# Tuning a minibinder against a protein E-like domain

The target is a surface-adhesin protein E-like domain-containing protein from Erythrobacteraceae. Its binding site combines strands, loops and a short helical stretch, mixing hydrophobic and polar side chains.

Target sequence: MRASFLIGLTASTFLTTPAMAEAWNEVGVSDAVIVYADVDSIQNVGSNKTMMVFQGFDLGMGTSGKAYYTKSQIELDCTNHKVRELRMDAYGMDHAMLAPEPLDTAWQTFADGTIGAAYNAVACNGERADMSYSDPFAAADEYWEYMYYYGE

Starting binder, 67 residues: SLIVDALKIMSRITNDEPAGSGEFTIVLPEPFSDETLEKIKEITEYLKENDPDLYRLFVYMVDKYMN

The predicted pose of the binder on its target:
């Protein structure tokens, strides 16, 4: 009789990414777009910062619930007040990702009081909103639904 | 794709949009290059036939930015 003790001790150290602990802060809103920034995504790159940002575009302009969305990684030159987009993932109305596109690295300056300046304030100066959202798609959809029923 | 190209232009316009709903800021738009203007024409023609909802928003944002 053969007694086989197969005790496999596999210490599997999973470097699993937990369900993303994202903290999307509202950065700004216009009549056609609402913008969030993930304040937990901010990283240093030399003297610059990178950050994930979200834009929800209201296709109905207050008359429907149709929207397109982007999630982008931006880089901020905090000293010279410039922003560029390192990647952009676009999403359709069902929150499904559209085909990714090559990196766009063109720098853009921004004026005070713009959404670009608000990105700079969050990433470079530690500004934060009162509310953080874990799901920017839901936050944007709720905002556009509110504007559809109650805004003007 | 031309949809993603539209969203890239809309994202660039958004960077120059006023951030606060209650604040009033005068922003001088950066001129589009000739290459970008040709791309806008191509995008507009495509969206009119293939995504009329995005077409309306794209044209609104570009016209507002340029005028």
């Amino acid at each position: 009789m053969r007694a086989s003790f197969l005790i496999g001790l596999t210490a599997s150290t999973f470097l699993t990414t937990p369900a993303m602990a994202e903290a999307w802060n509202e950065v700004g809103v216009s009549d056609a777009v609402i913008v969030y920034a993930d304040v937990d995504s901010i990283q240093n790159v030399g003297s610059n910062k990178t950050m994930m940002v979200f834009q929800g575009f209201d296709l109905g302009m207050g008359t429907s619930g149709k929207a397109y969305y982007t999630k982008s990684q931006i880089e901020l030159d905090c000293t010279n007040h410039k922003v560029r987009e390192l990647r952009m993932d676009a999403y359709g109305m069902d929150h499904a990702m559209l085909a990714p596109e090559p990196l766009d690295t063109a720098w853009q300056t921004f004026a005070d009081g713009t959404i670009g300046a608000a990105y700079n304030a969050v990433a470079c100066n530690g500004e934060r909103a009162d509310m953080s959202y874990s799901d920017p798609f839901a936050a944007a959809d709720e905002y556009w639904e509110y504007m559809y029923y109650y805004g003007e | 794709s031309l949809i993603v190209d539209a969203l890239k232009i809309m994202s660039r316009i958004t960077n120059d949009e006023p951030a606060g709903s209650g604040e009033f800021t005068i922003v001088l738009p950066e001129p589009f290059s000739d290459e970008t203007l040709e791309k806008i024409k191509e995008i507009t023609e495509y969206l009119k036939e293939n995504d009329p909802d995005l077409y309306r928003l794209f044209v609104y944002m570009v016209d507002k930015y340029m005028n």

Every structure and outcome here is a computer prediction, with no laboratory measurement behind it. Each step changes the binder and is compared with the best design so far.

## Step 1

Problem: Binder Val4 rests on target Glu101, and Arg12 makes a backbone hydrogen bond to target Gln108. What does Val4→Ile/Arg12→Lys do?

Solution: Computed binding holds steady. Both contacts survive, probably because the replacements are chemically similar. The starting design stays.

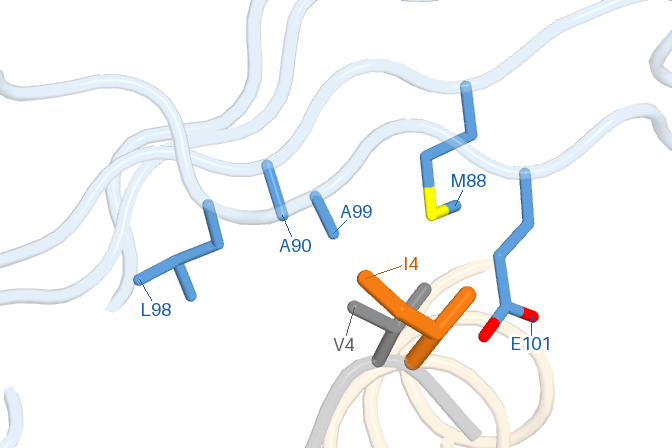
Val4→Ile near target Met88, Leu98 and Glu101, with the old side chain gray, the new one orange and target residues blue. Throughout, dashed lines are the polar contacts of just the one model drawn; a bond that most other predictions lack is treated as absent in the text.

## Step 2

Problem: Binder Thr14 packs against target Val33, Gln55 and Ile115. Ala19, in a loop, touches target Thr114 and Ile115 and pairs backbones with Val29 and Gly113. How does Thr14→Ala/Ala19→Pro fare?

Solution: Computed binding goes down, so neither is kept. Ala14 hardly reaches its neighbors, and Pro19 retains only the Thr114 contact. Either loss could matter.

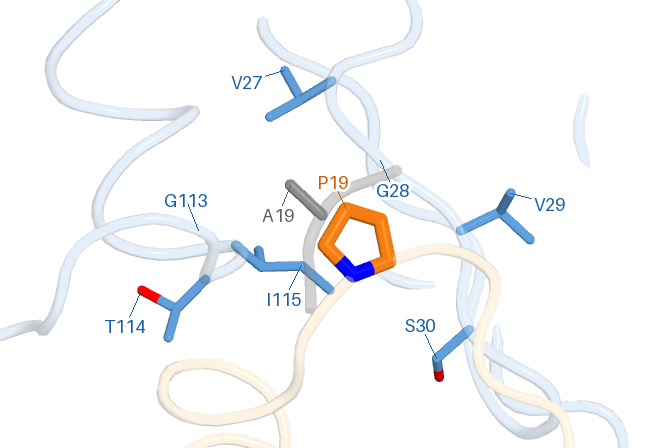
Ala19→Pro near target Val29, Gly113, Thr114 and Ile115.

## Step 3

Problem: Binder Glu30 and Asp51 hydrogen-bond to target Thr109 and Tyr68, respectively. What follows from Glu30→Ala/Asp51→Val?

Solution: Computed binding is essentially unchanged, and the pair is set aside. Both hydrogen bonds disappear, suggesting they contribute little.

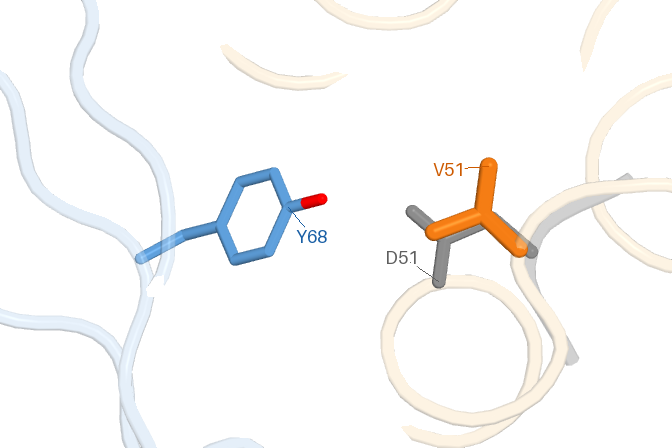
Asp51→Val beside target Tyr68.

## Step 4

Problem: Binder Ile3 and Leu54 both lean on target Tyr68, and Leu54 also on Leu59. What about Ile3→Ser/Leu54→Ile?

Solution: Computed binding goes down sharply, and the pair is dropped. Ser3 loses contact, Ile54 keeps only Tyr68, and binder Asp51 and Asp53 each lose a contact. This patch likely needs well-fitted hydrophobic cover.

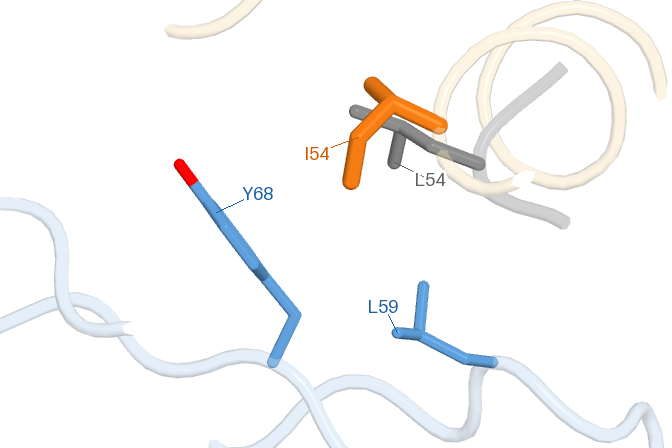
Leu54→Ile near target Leu59 and Tyr68.

## Step 5

Problem: Binder Leu7 lies against target Phe57 and Tyr68, while Ala19 meets the target around Val29 and Thr114. What does Leu7→Lys/Ala19→Val bring?

Solution: A steep drop in computed binding rules it out. The binder cannot be placed reliably, so new contacts are unknown. Burying a charge against aromatic rings is a plausible cause.

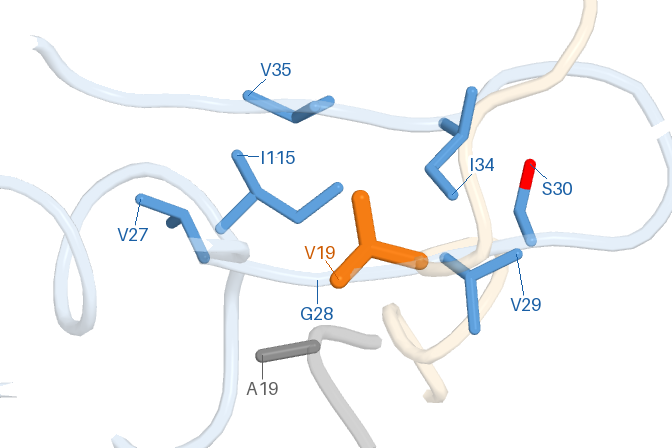
Ala19→Val, overlaid on the earlier design's pose, near target Val27, Val29 and Ile115.

## Step 6

Problem: Along helix 1, binder Leu7 covers those same rings and Ser11 hydrogen-bonds to target Gln55. How does Leu7→Arg/Ser11→Lys compare?

Solution: Computed binding goes far down, again without a trustworthy placement, and both are discarded. Long, charged side chains probably suit this close-packed face poorly.

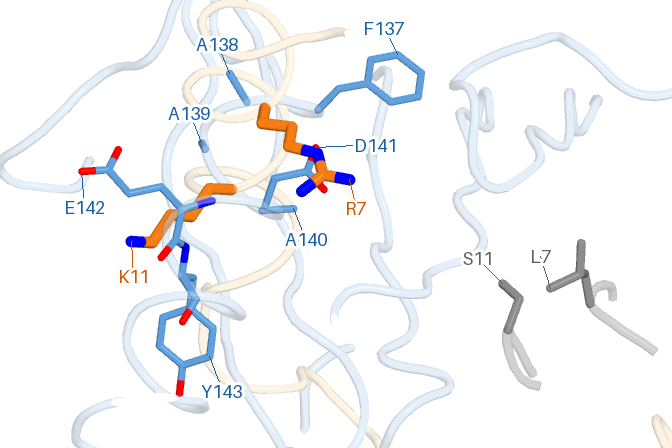
Leu7→Arg/Ser11→Lys, overlaid on the earlier design's pose, with target Phe137 through Tyr143.

## Step 7

Problem: Binder Ala19 sits on target Thr114 and Ile115, and Glu30 bonds to target Thr109. What happens with Ala19→Tyr/Glu30→Tyr?

Solution: Computed binding stays level, so the starting design remains. Tyr19 spreads over target Gly113, Thr114 and Ile115 but loses the Val29 bond, while Tyr30 finds no lasting partner. Position 19 apparently has room for bulk.

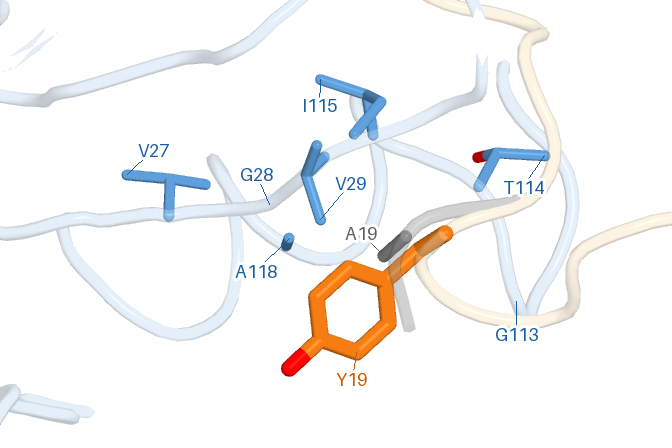
Ala19→Tyr near target Gly113, Thr114 and Ile115.

## Step 8

Problem: Binder Asn15 hydrogen-bonds to target Gln108, Thr114 and Gly116. Glu17 pairs backbones with target Ile115 and lies near the like-charged Asp31. What does Asn15→Leu/Glu17→Ala do?

Solution: Computed binding goes up, making this the best design so far. Leu15 packs against target Val83, Gln108 and Tyr119, and the Gly116 and Ile115 backbone bonds persist. Binder Gly22 and Phe24 gain bonds to target Asp31, while Ala19 keeps only its Gly113 bond. Hydrophobic burial, relief of charge repulsion, or both may be responsible.

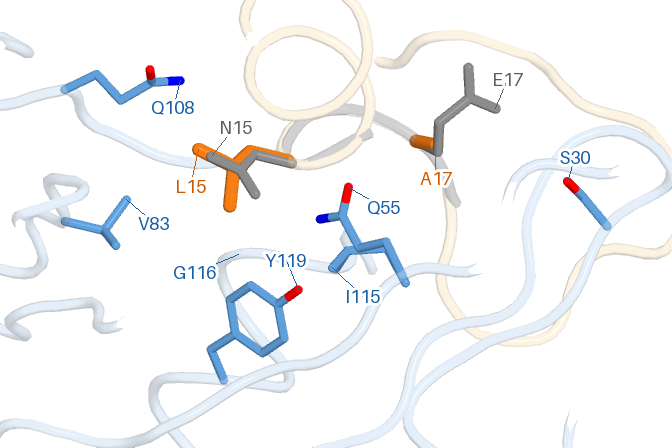
Asn15→Leu/Glu17→Ala near target Val83, Gln108, Ile115 and Tyr119.

## Step 9

Problem: Binder Thr14 contacts target Val33, Gln55 and Ile115, and Ala19 bonds to target Gly113. Where does Thr14→Gly/Ala19→Asn lead?

Solution: Down goes computed binding, and step 8's design stands. Asn19 adds contact with target Ile115, but Gly14 only grazes it, and binder Phe24 leaves target Val33. Glycine probably opens a gap and may loosen the helix.

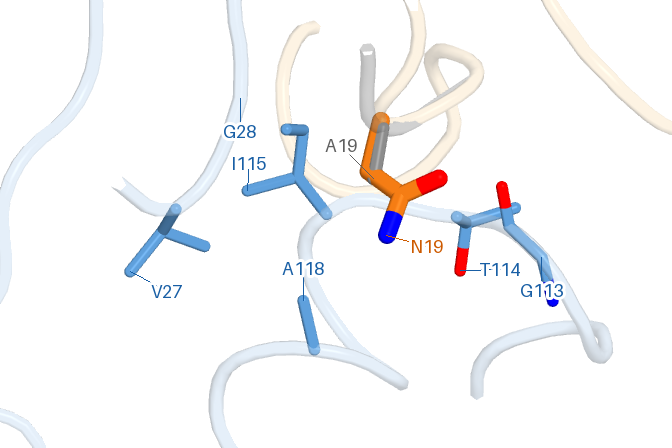
Ala19→Asn near target Gly113 and Ile115.

## Step 10

Problem: Binder Ala19 pairs backbones with target Gly113, and Leu28 brushes target Ala111. What about Ala19→Pro/Leu28→Ile?

Solution: Computed binding goes up, and both changes are carried forward. Pro19 rests on target Thr114 and bonds through its backbone to Val29, while Ile28 remains peripheral. Proline may steady the loop, though Ile28 could contribute. Step 2's different result with proline may reflect its Thr14→Ala partner or the earlier sequence.

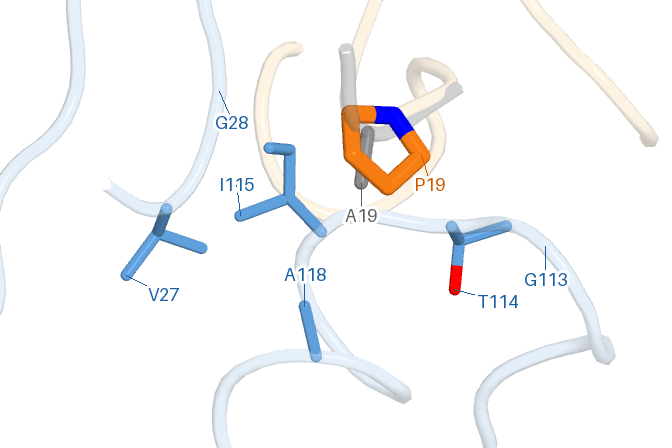
Ala19→Pro near target Gly113, Thr114 and Ile115.

## Step 11

Problem: Binder Pro18 skims target Gly113 through Ile115, and Val27 sits on target Thr114. How does Pro18→Asp/Val27→Asn fare?

Solution: Computed binding scarcely moves, and the pair is left behind. Asp18 makes little contact, while Asn27 trades packing for a hydrogen bond to target Gly113's backbone, perhaps an even exchange.

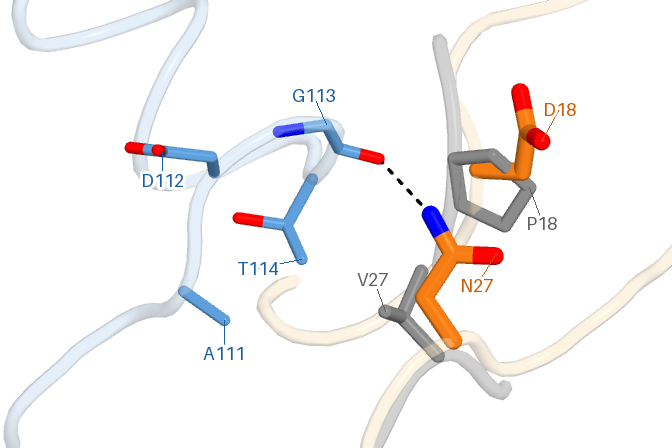
Pro18→Asp/Val27→Asn near target Gly113 and Thr114.

## Step 12

Problem: Binder Phe24 covers target Ala32 and Val33 and bonds to Asp31. Asp53 touches target Leu59 and forms a salt bridge with Lys66. What does Phe24→Leu/Asp53→Ala do?

Solution: Computed binding is about the same, so neither is adopted. Leu24 keeps the bond and packs against target Ser30 and Ala32. The salt bridge vanishes and seems dispensable.

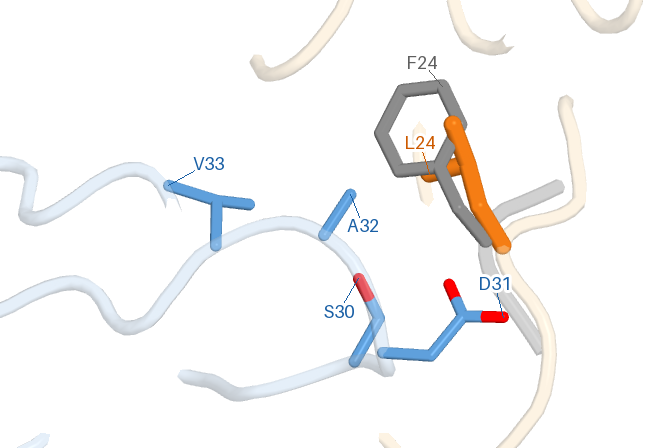
Phe24→Leu near target Ser30, Asp31, Ala32 and Val33.

## Step 13

Problem: Binder Gly22 pairs backbones with target Asp31, and Asp63 has no stable target partner. What follows from Gly22→Glu/Asp63→Glu?

Solution: Computed binding holds, and step 10's design stays. Glu22 retains the bond, likely because it needs no side chain, and Glu63 remains unengaged.

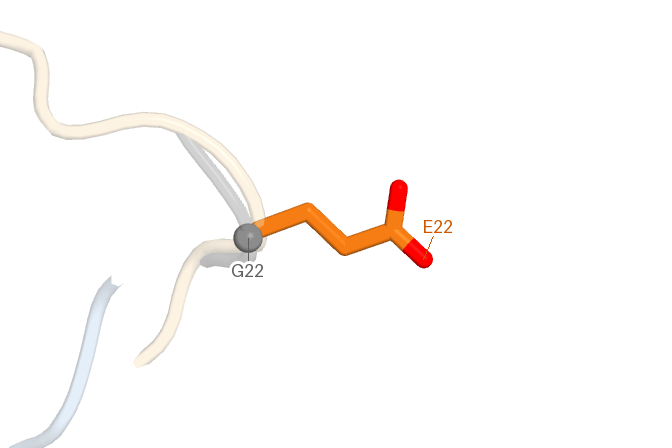
Gly22→Glu, with no target residue near enough to draw.

## Step 14

Problem: Binder Asp51 bonds to and touches target Tyr68, while Leu57 nestles against target Ala32, Phe57 and Leu59. What does Asp51→Trp/Leu57→Trp bring?

Solution: Computed binding goes down heavily, and both are dropped. Trp51 still touches target Tyr68. Trp57 adds contacts with target Asp31, Asp58 and Met61 but leaves Phe57, and binder Lys8 and Asp53 lose interactions. The large rings may displace the binder.

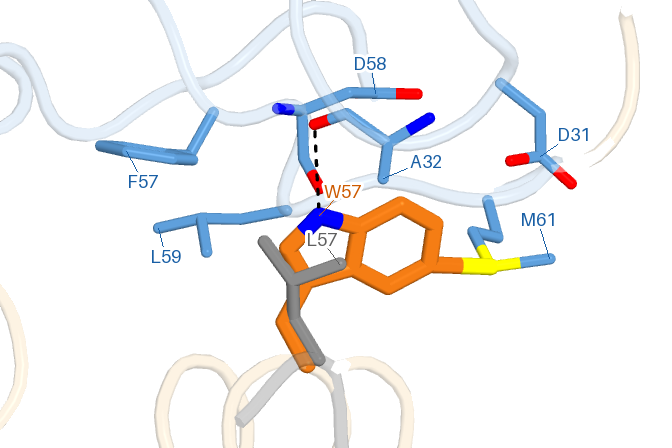
Leu57→Trp among target Ala32, Phe57, Asp58, Leu59 and Met61.

## Step 15

Problem: Binder Met10 lies on target Phe57, and Pro19 meets target Val29 and Thr114. How does Met10→Ile/Pro19→Met compare?

Solution: The pair is discarded, as computed binding goes far down. Ile10 still touches target Phe57. Met19 shifts toward target Ile115 and Ala118, and binder Gly22 and Phe24 lose their bonds to target Asp31. Loop rearrangement may be responsible, though branched Ile10 could also fit poorly.

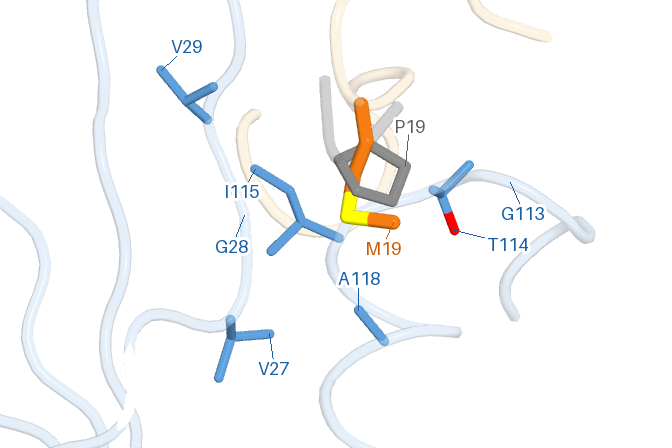
Pro19→Met near target Gly113, Ile115 and Ala118.

## Step 16

Problem: Binder Thr14 packs against target Val33 and Gln55, and Ala17 pairs backbones with target Ile115. What about Thr14→Leu/Ala17→Leu?

Solution: Computed binding goes down markedly, and neither is kept. Both leucines press on target Ile115, and Leu14 exchanges Val33 for Phe57. Binder Phe24, Asp51 and Leu57 each lose a contact, suggesting crowding.

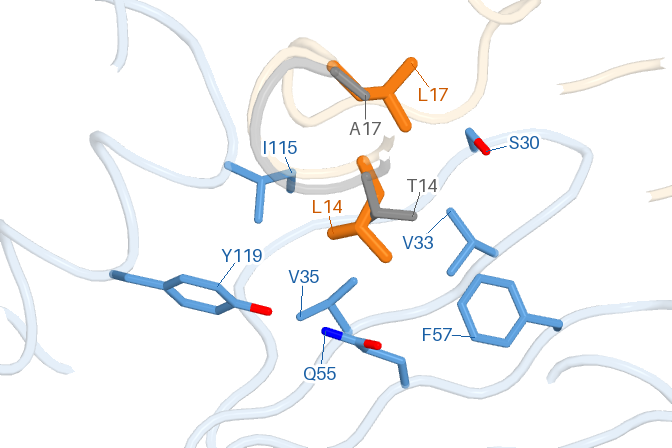
Thr14→Leu/Ala17→Leu near target Val33, Gln55, Phe57 and Ile115.

## What this target wants

The overall best is step 10's design, carrying Asn15→Leu/Glu17→Ala/Ala19→Pro/Leu28→Ile. Its computed binding is far above the start's, and its interface is confidently predicted.

Final binder: SLIVDALKIMSRITLDAPPGSGEFTIVIPEPFSDETLEKIKEITEYLKENDPDLYRLFVYMVDKYMN

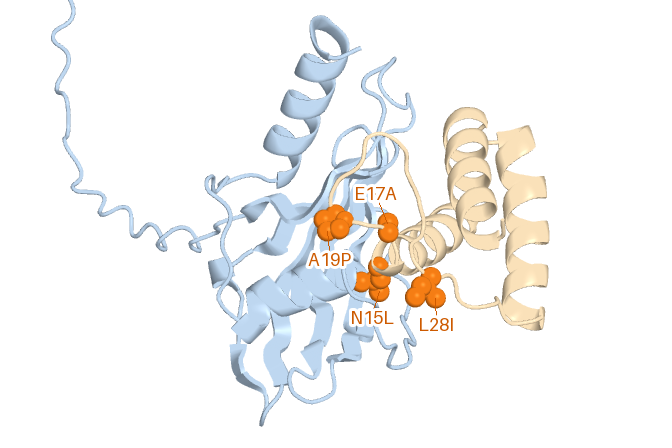
The final complex, with the target pale blue, the binder pale orange and side chains differing from the start as orange spheres.

Because changes came in pairs, individual preferences are inferences. The predictions favor hydrophobic side chains at binder positions 3, 7, 10, 54 and 57, covering target Phe57, Leu59 and Tyr68. They also favor Leu15 against target Val83 and Tyr119, with compact Ser11 and Thr14 beside target Gln55. In the binder's loop, small, uncharged Ala17 and rigid Pro19 accompany backbone bonds to target Ile115, Val29 and Asp31.

Peripheral polar contacts from binder positions 30, 51 and 53 appear optional. The predictions discourage positive charge at 7 and 11, shrinking or enlarging Thr14, thinning the cover over target Tyr68, and adding bulk such as paired tryptophans at 51 and 57.